The binder covers the N-terminal stretch of dynein axonemal light chain 1, a surface made of a short helix, a β-strand and the loops around them. The structures and binding outcomes here are all computed, and none was measured.

Target sequence: MDASLSTLINCERLSLSTNCIEKIANLNGLKNLRILSLGRNNIKNLNGLEAVSETLEELWISYNLIEKLRGIHVMKKLKVLYMSNNLVKEWGEFVKLAELPELVDLVFVGNPLEEKYSAEGNWMEEATKRLPNLKKLDGNLVIKQDEDEGEGKN

Starting minibinder, 76 residues: MYYIKVFKKDGTKVTVPVDLDEPGTYGFLVPVGDHTAVLQFEVDKDLNVFQTIESFYDENDNPVPSEDFTVILEKD

Modelled complex:
Amino acid sequence: MDASLSTLINCERLSLSTNCIEKIANLNGLKNLRILSLGRNNIKNLNGLEAVSETLEELWISYNLIEKLRGIHVMKKLKVLYMSNNLVKEWGEFVKLAELPELVDLVFVGNPLEEKYSAEGNWMEEATKRLPNLKKLDGNLVIKQDEDEGEGKN
Amino acid sequence: MYYIKVFKKDGTKVTVPVDLDEPGTYGFLVPVGDHTAVLQFEVDKDLNVFQTIESFYDENDNPVPSEDFTVILEKD
Repeated sequence: MDASLSTLINCERLSLSTNCIEKIANLNGLKNLRILSLGRNNIKNLNGLEAVSETLEELWISYNLIEKLRGIHVMKKLKVLYMSNNLVKEWGEFVKLAELPELVDLVFVGNPLEEKYSAEGNWMEEATKRLPNLKKLDGNLVIKQDEDEGEGKN
Repeated sequence: MYYIKVFKKDGTKVTVPVDLDEPGTYGFLVPVGDHTAVLQFEVDKDLNVFQTIESFYDENDNPVPSEDFTVILEKD
């Protein structure tokens, strides 16, 4: 058990950023945690986040080494996910975010998947098609469109 | 904008910019040399900031005396 975290049981917002963390652990007991920052660590997977899945609303995990989003689905209250500059390169991983019923704000810029589709000019379109409940992507508002008549303006 | 400054008795210093602009209970693990400062601040509805936890741990996660450290929270 990480004794350093055991004193923060009432904490609602916790920053573990820039701590050289490789594995998420020792979050059991943080029953009030709503916002967790894990930015600028060496995290490769999301194992360990389940400990706060019942309460966590925001996860800031940018600048890590995440390639796979296995286990993300347990974060049923997650509304905000900032995970820029990770290593996600496949749509098969990205679509796992659709299992998050409350996710509305995503930052994903700097992942190989985003860089590829941004270079082709269609990142916003392809990402929001797969995450239809998203309201903000990479700091930009997502315009939710019903079917248009196809006016065809320049 | 606030800055958390942690000074270790041996001269080691770390400064961490933090946003405390909403009411709530904020926790921080701040590396300072081989040690970790574990800090908690409470921000009230008027945005007054109170430090509520201050403890220190060595690289093996053993608690160490707080007298070897100084923590300052500065508003910019």

The binder's third strand pairs with the target's strand, while its fourth and fifth strands face the helix. Each step changes binder residues in the running best and is compared with it.

## Step 1: T25W

Binder T25 rests against target N10, C11 and E12 and forms backbone hydrogen bonds with E12 and R13. Could T25W boost predicted binding?

No, it likely reduces it. The variant cannot be placed reliably on the target, perhaps because tryptophan crowds this end of the strand pairing.

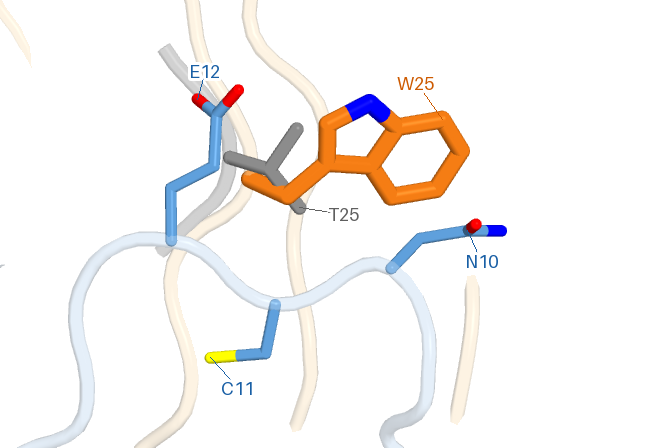
T25W beside target N10, C11 and E12, with the old side chain gray, the new one orange and target residues blue. The close-ups each come from a single predicted structure, whose polar contacts are dashed; the discussion ignores those that don't recur across predictions.

## Step 2: L39M and Q40M

Binder Q40 lies against target L8, which binder L39 only grazes. Do L39M and Q40M enhance modelled binding?

No, it is about the same, and neither is kept. M39 still grazes target L8, M40 touches L8 and C11, and binder L29 reaches target M1, all without clear benefit.

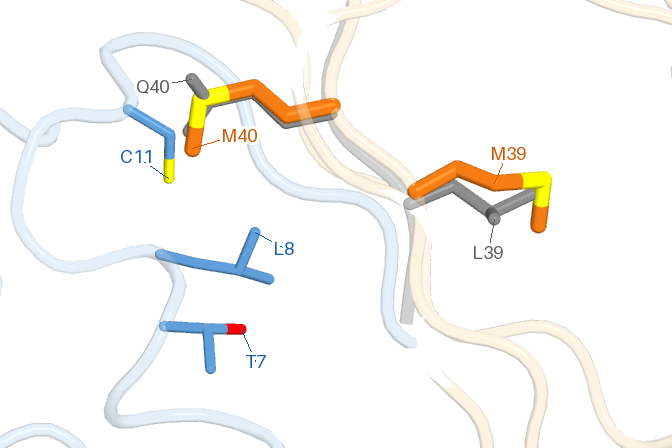
L39M and Q40M with target T7, L8 and C11.

## Step 3: P31N

Binder P31, on the third strand, sits against target N19. Does P31N weaken or strengthen the predicted association?

It weakens it, leaving no dependable model of the complex. Proline's rigid ring may help shape the contact with this target loop.

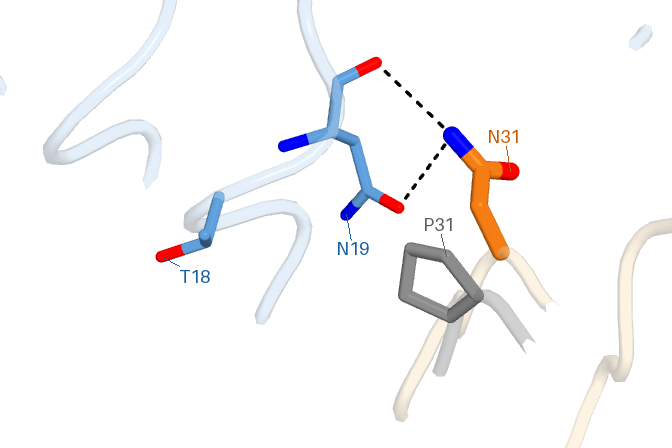
P31N with target T18 and N19.

## Step 4: G27A and D61N

Binder G27 pairs its backbone with target R13 and S15. Binder D61, in a loop, hydrogen-bonds to target A3 and S4 near the like-charged D2. Do G27A and D61N make a better or a worse binder?

A far worse one is predicted, with no reliable placement. Even a methyl group at position 27 may obstruct strand pairing, though D61N could contribute.

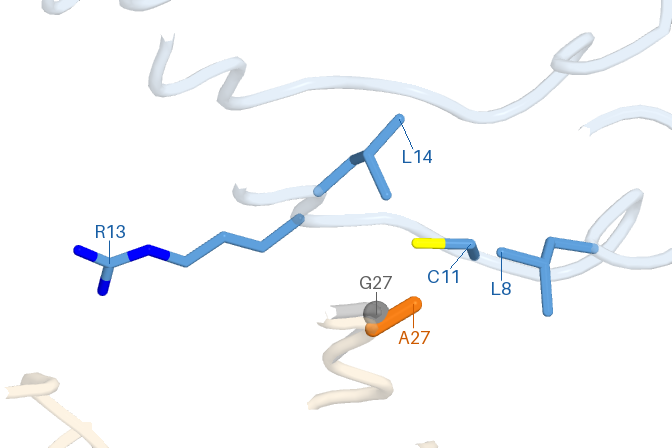
G27A with target L8, C11, R13 and L14.

## Step 5: G27W and P31G

Binder G27 bonds to the target's strand, and binder P31 touches target N19. Is G27W with P31G a gain, a loss or neutral?

A large predicted loss, and the binding geometry is uncertain. Tryptophan probably cannot fit where glycine sits, but losing the proline may also matter.

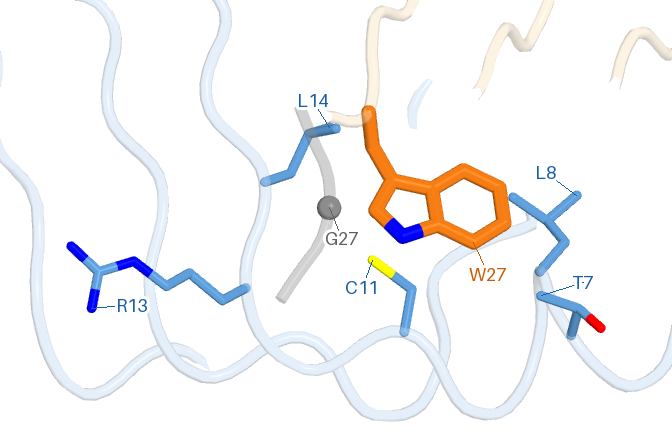
G27W with target T7, L8, C11, R13 and L14.

## Step 6: G27M and V38Q

Binder G27 pairs with target R13 and S15, while binder V38, on the fourth strand, touches target S4 and L8. Could G27M with V38Q boost computed binding?

No, it falls sharply, and no trustworthy complex emerges. Crowding at position 27 is again plausible, as is a mismatch between polar glutamine and target L8.

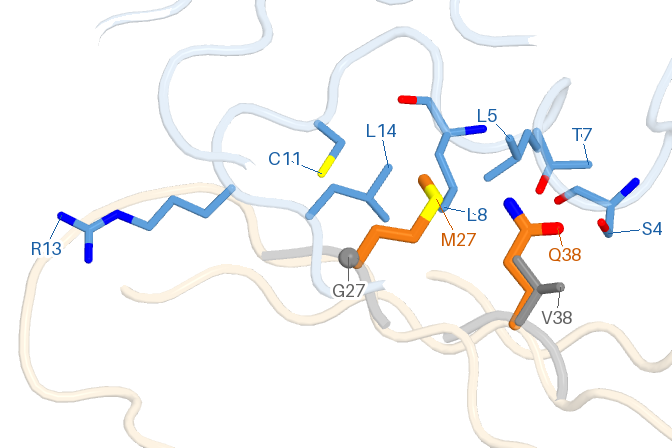
G27M and V38Q laid onto the earlier design's pose, with target S4, L8, C11 and R13 among the residues drawn.

## Step 7: V38L

Binder V38 contacts target S4 and L8. Does V38L enhance predicted binding?

Yes, and this becomes the running best. L38 keeps both partners, and its longer nonpolar side chain may fill the space better. Binder L29 trades target L5 for N19, binder Q40 leaves target L8, and binder Y57 no longer rests on target A3.

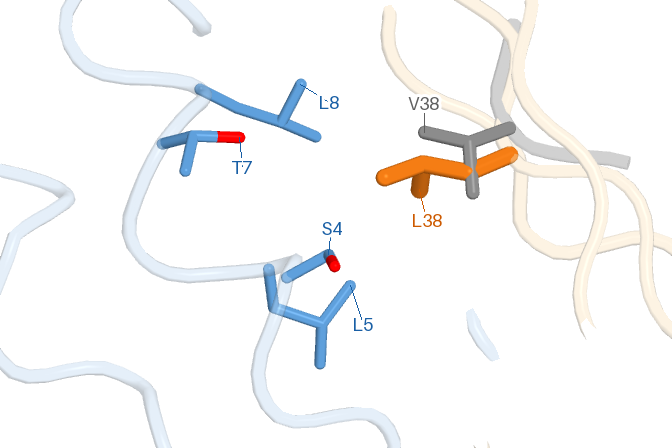
V38L with target S4, L5, T7 and L8.

## Step 8: P31R

Binder P31 still lies against target N19. Does P31R weaken or strengthen the modelled association?

It does neither, so proline stays. R31 only brushes target T18 and N19, and the contacts do not explain why arginine is tolerated when asparagine was not.

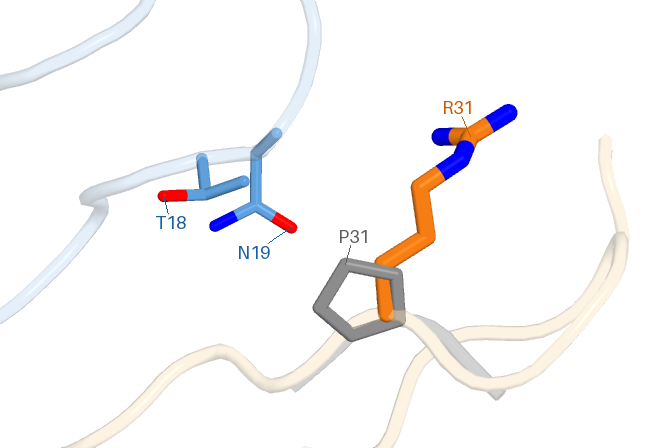
P31R with target T18 and N19.

## Step 9: E22D

Binder E22, in a loop, leans on target R13 and forms a salt bridge with it. Does E22D make a better or a worse binder?

Neither: predicted binding stays comparable, and glutamate remains. The shorter D22 loses the packing but keeps the salt bridge, suggesting that charge matters more than length.

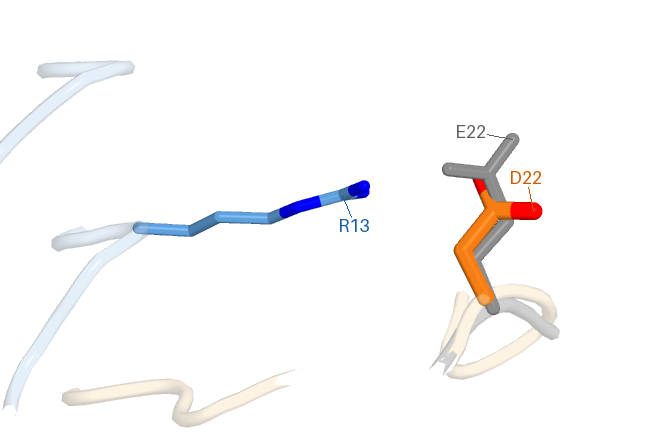
E22D with target R13.

## Step 10: T36N

Binder T36, on the fourth strand, scarcely reaches target N19. Is T36N a gain, a loss or neutral?

A predicted loss. N36 makes the same faint contact and binder Q40 regains target L8, so the contacts offer no explanation. Threonine may simply suit a strand better.

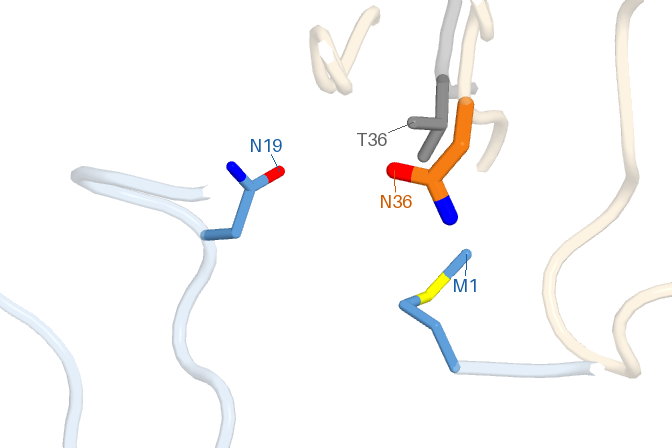
T36N with target M1 and N19.

## Step 11: F28N

Binder F28, in the pairing strand, covers target S15. Could F28N boost predicted binding?

No, it likely reduces it. N28 only skims target L14 and S15, so the small polar side chain seems a poor substitute for the broad ring.

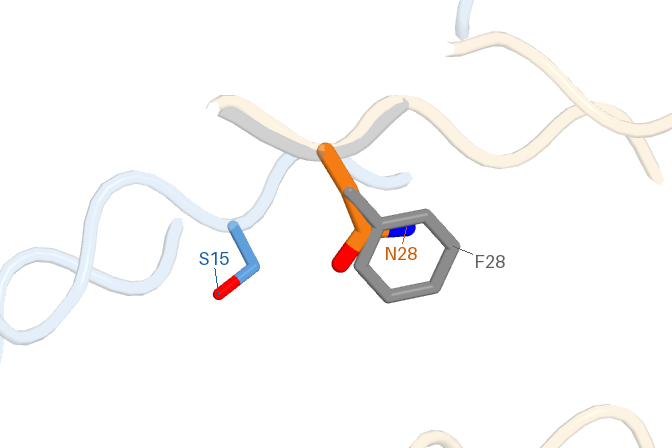
F28N with target S15.

## Step 12: T25V and Y57N

Binder T25 touches target N10, C11 and E12. Binder Y57, on the fifth strand, rests on target S4 and hydrogen-bonds to it. Do T25V and Y57N enhance modelled binding?

Yes, and both enter the running best. V25, similar in shape to threonine, keeps its contacts and backbone bonds. N57 hydrogen-bonds to target D2 instead of S4, and binder L38 gains target L5. Either change could be responsible.

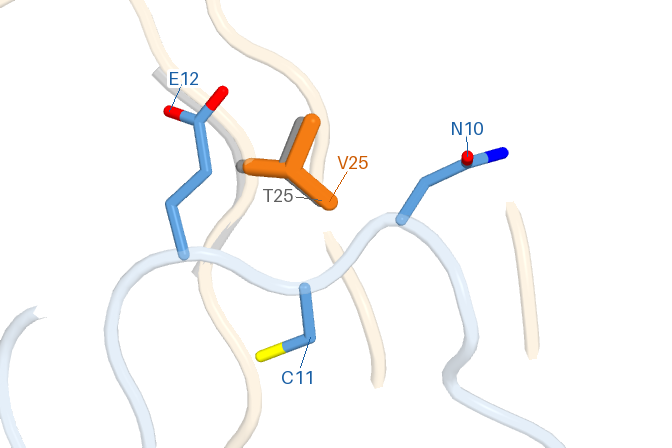
T25V with target N10, C11 and E12.

## Step 13: P23R and S55F

Binder P23, in a loop, has no consistent target contact, and binder S55, on the fifth strand, grazes target S4. Do P23R and S55F weaken or strengthen the predicted association?

They weaken it, although F55 settles against target S4. R23 just reaches target R13, so charge repulsion or a looser loop might be the cost.

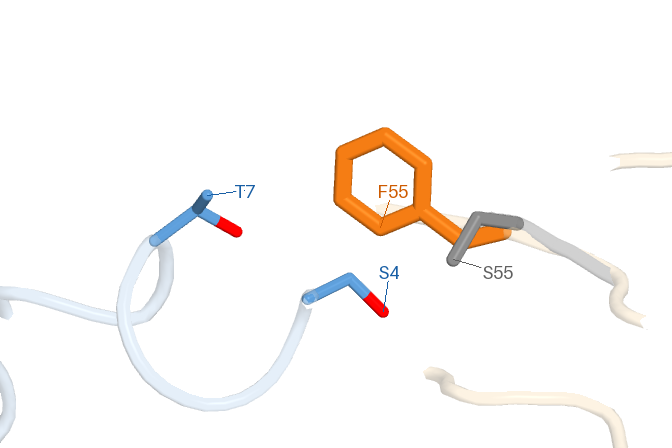
S55F with target S4 and T7.

## Step 14: S55F and N57Y

Binder S55 lightly touches target S4, and binder N57 bonds to target D2. Do S55F and N57Y make a better or a worse binder?

A worse one is predicted. Y57 returns to target S4, F55 only brushes target T7, and binder positions 29 and 57 both lose target D2. The two rings may compete for space.

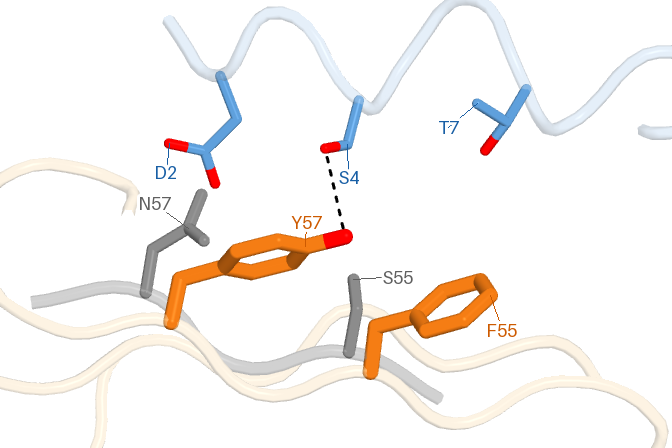
S55F and N57Y with target D2, S4 and T7.

## Step 15: I53K and S55F

Binder I53, on the fifth strand, now lies against target L8, while binder S55 grazes target S4. Is I53K with S55F a gain, a loss or neutral?

A predicted gain, and both are kept. K53 hydrogen-bonds to the backbone of target T7, and F55 rests on target S4. Together these appear to outweigh the lost packing of binder V25 against target E12 and binder L29 against target D2.

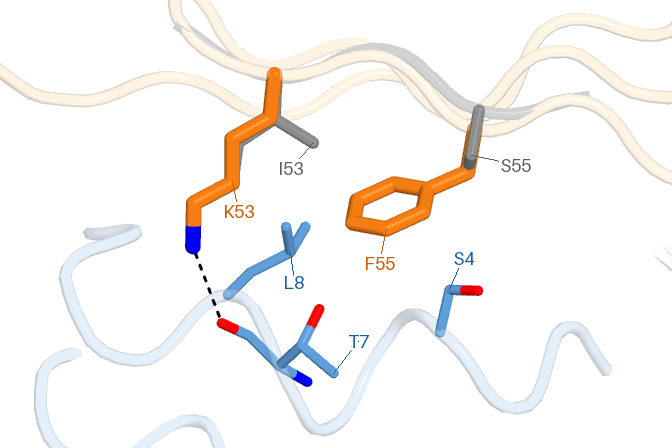
I53K and S55F with target S4, T7 and L8.

## Step 16: P31A and F55L

Binder P31 and F55 sit against target N19 and S4, respectively. Could P31A with F55L boost predicted binding?

No, it likely reduces it. A31 only skims target T18 and N19, and L55 hardly reaches S4. Either loosened contact could account for the decline.

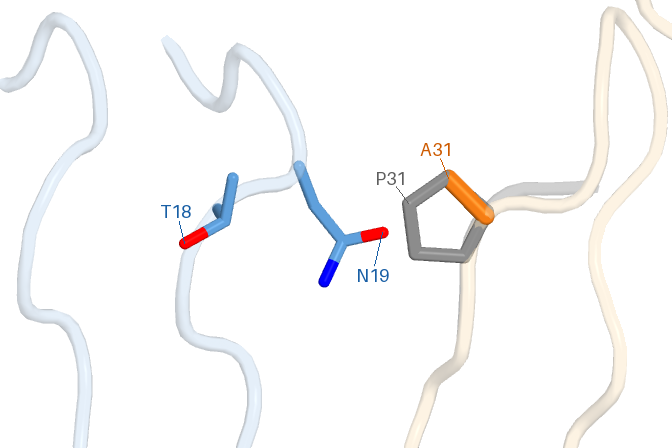
P31A with target T18 and N19.

## What this target wants

The best design comes from step 15. It carries T25V, V38L, I53K, S55F and Y57N, and is predicted to bind far better than the start.

Final sequence: MYYIKVFKKDGTKVTVPVDLDEPGVYGFLVPVGDHTALLQFEVDKDLNVFQTKEFFNDENDNPVPSEDFTVILEKD

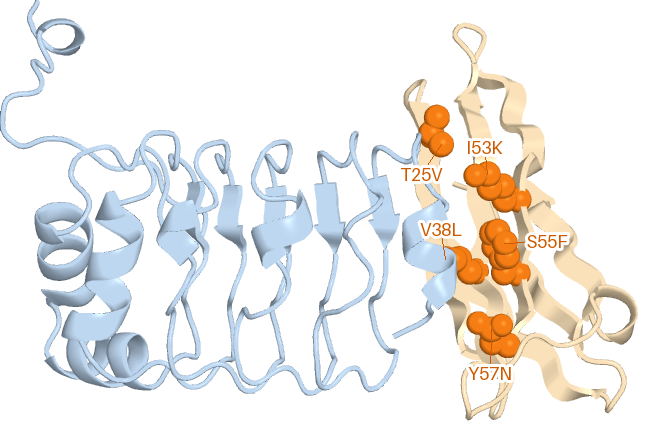
The final complex, with the target pale blue, the binder pale orange and side chains that differ from the start as orange spheres.

The predictions favor a binder strand whose backbone, at positions 25, 27 and 29, pairs with target E12, R13 and S15. Along it, they favor compact valine or threonine at 25, glycine at 27 and phenylalanine at 28. Binder L29 and P31 cover target N19, with arginine tolerated at 31. Binder Y26 and an acidic residue at 22 meet target R13.

Facing the helix, leucine at binder position 38 is the only change predicted to help on its own. Lysine at 53, phenylalanine at 55 and asparagine at 57 engage target T7, S4 and D2, but each arrives in a pair of changes, and F55 also appears in two losing pairs.

The predictions argue against tryptophan at binder position 25, asparagine at 28, 31 or 36, and aromatic rings at both 55 and 57. The largest predicted losses all involve replacing G27, though always alongside another change.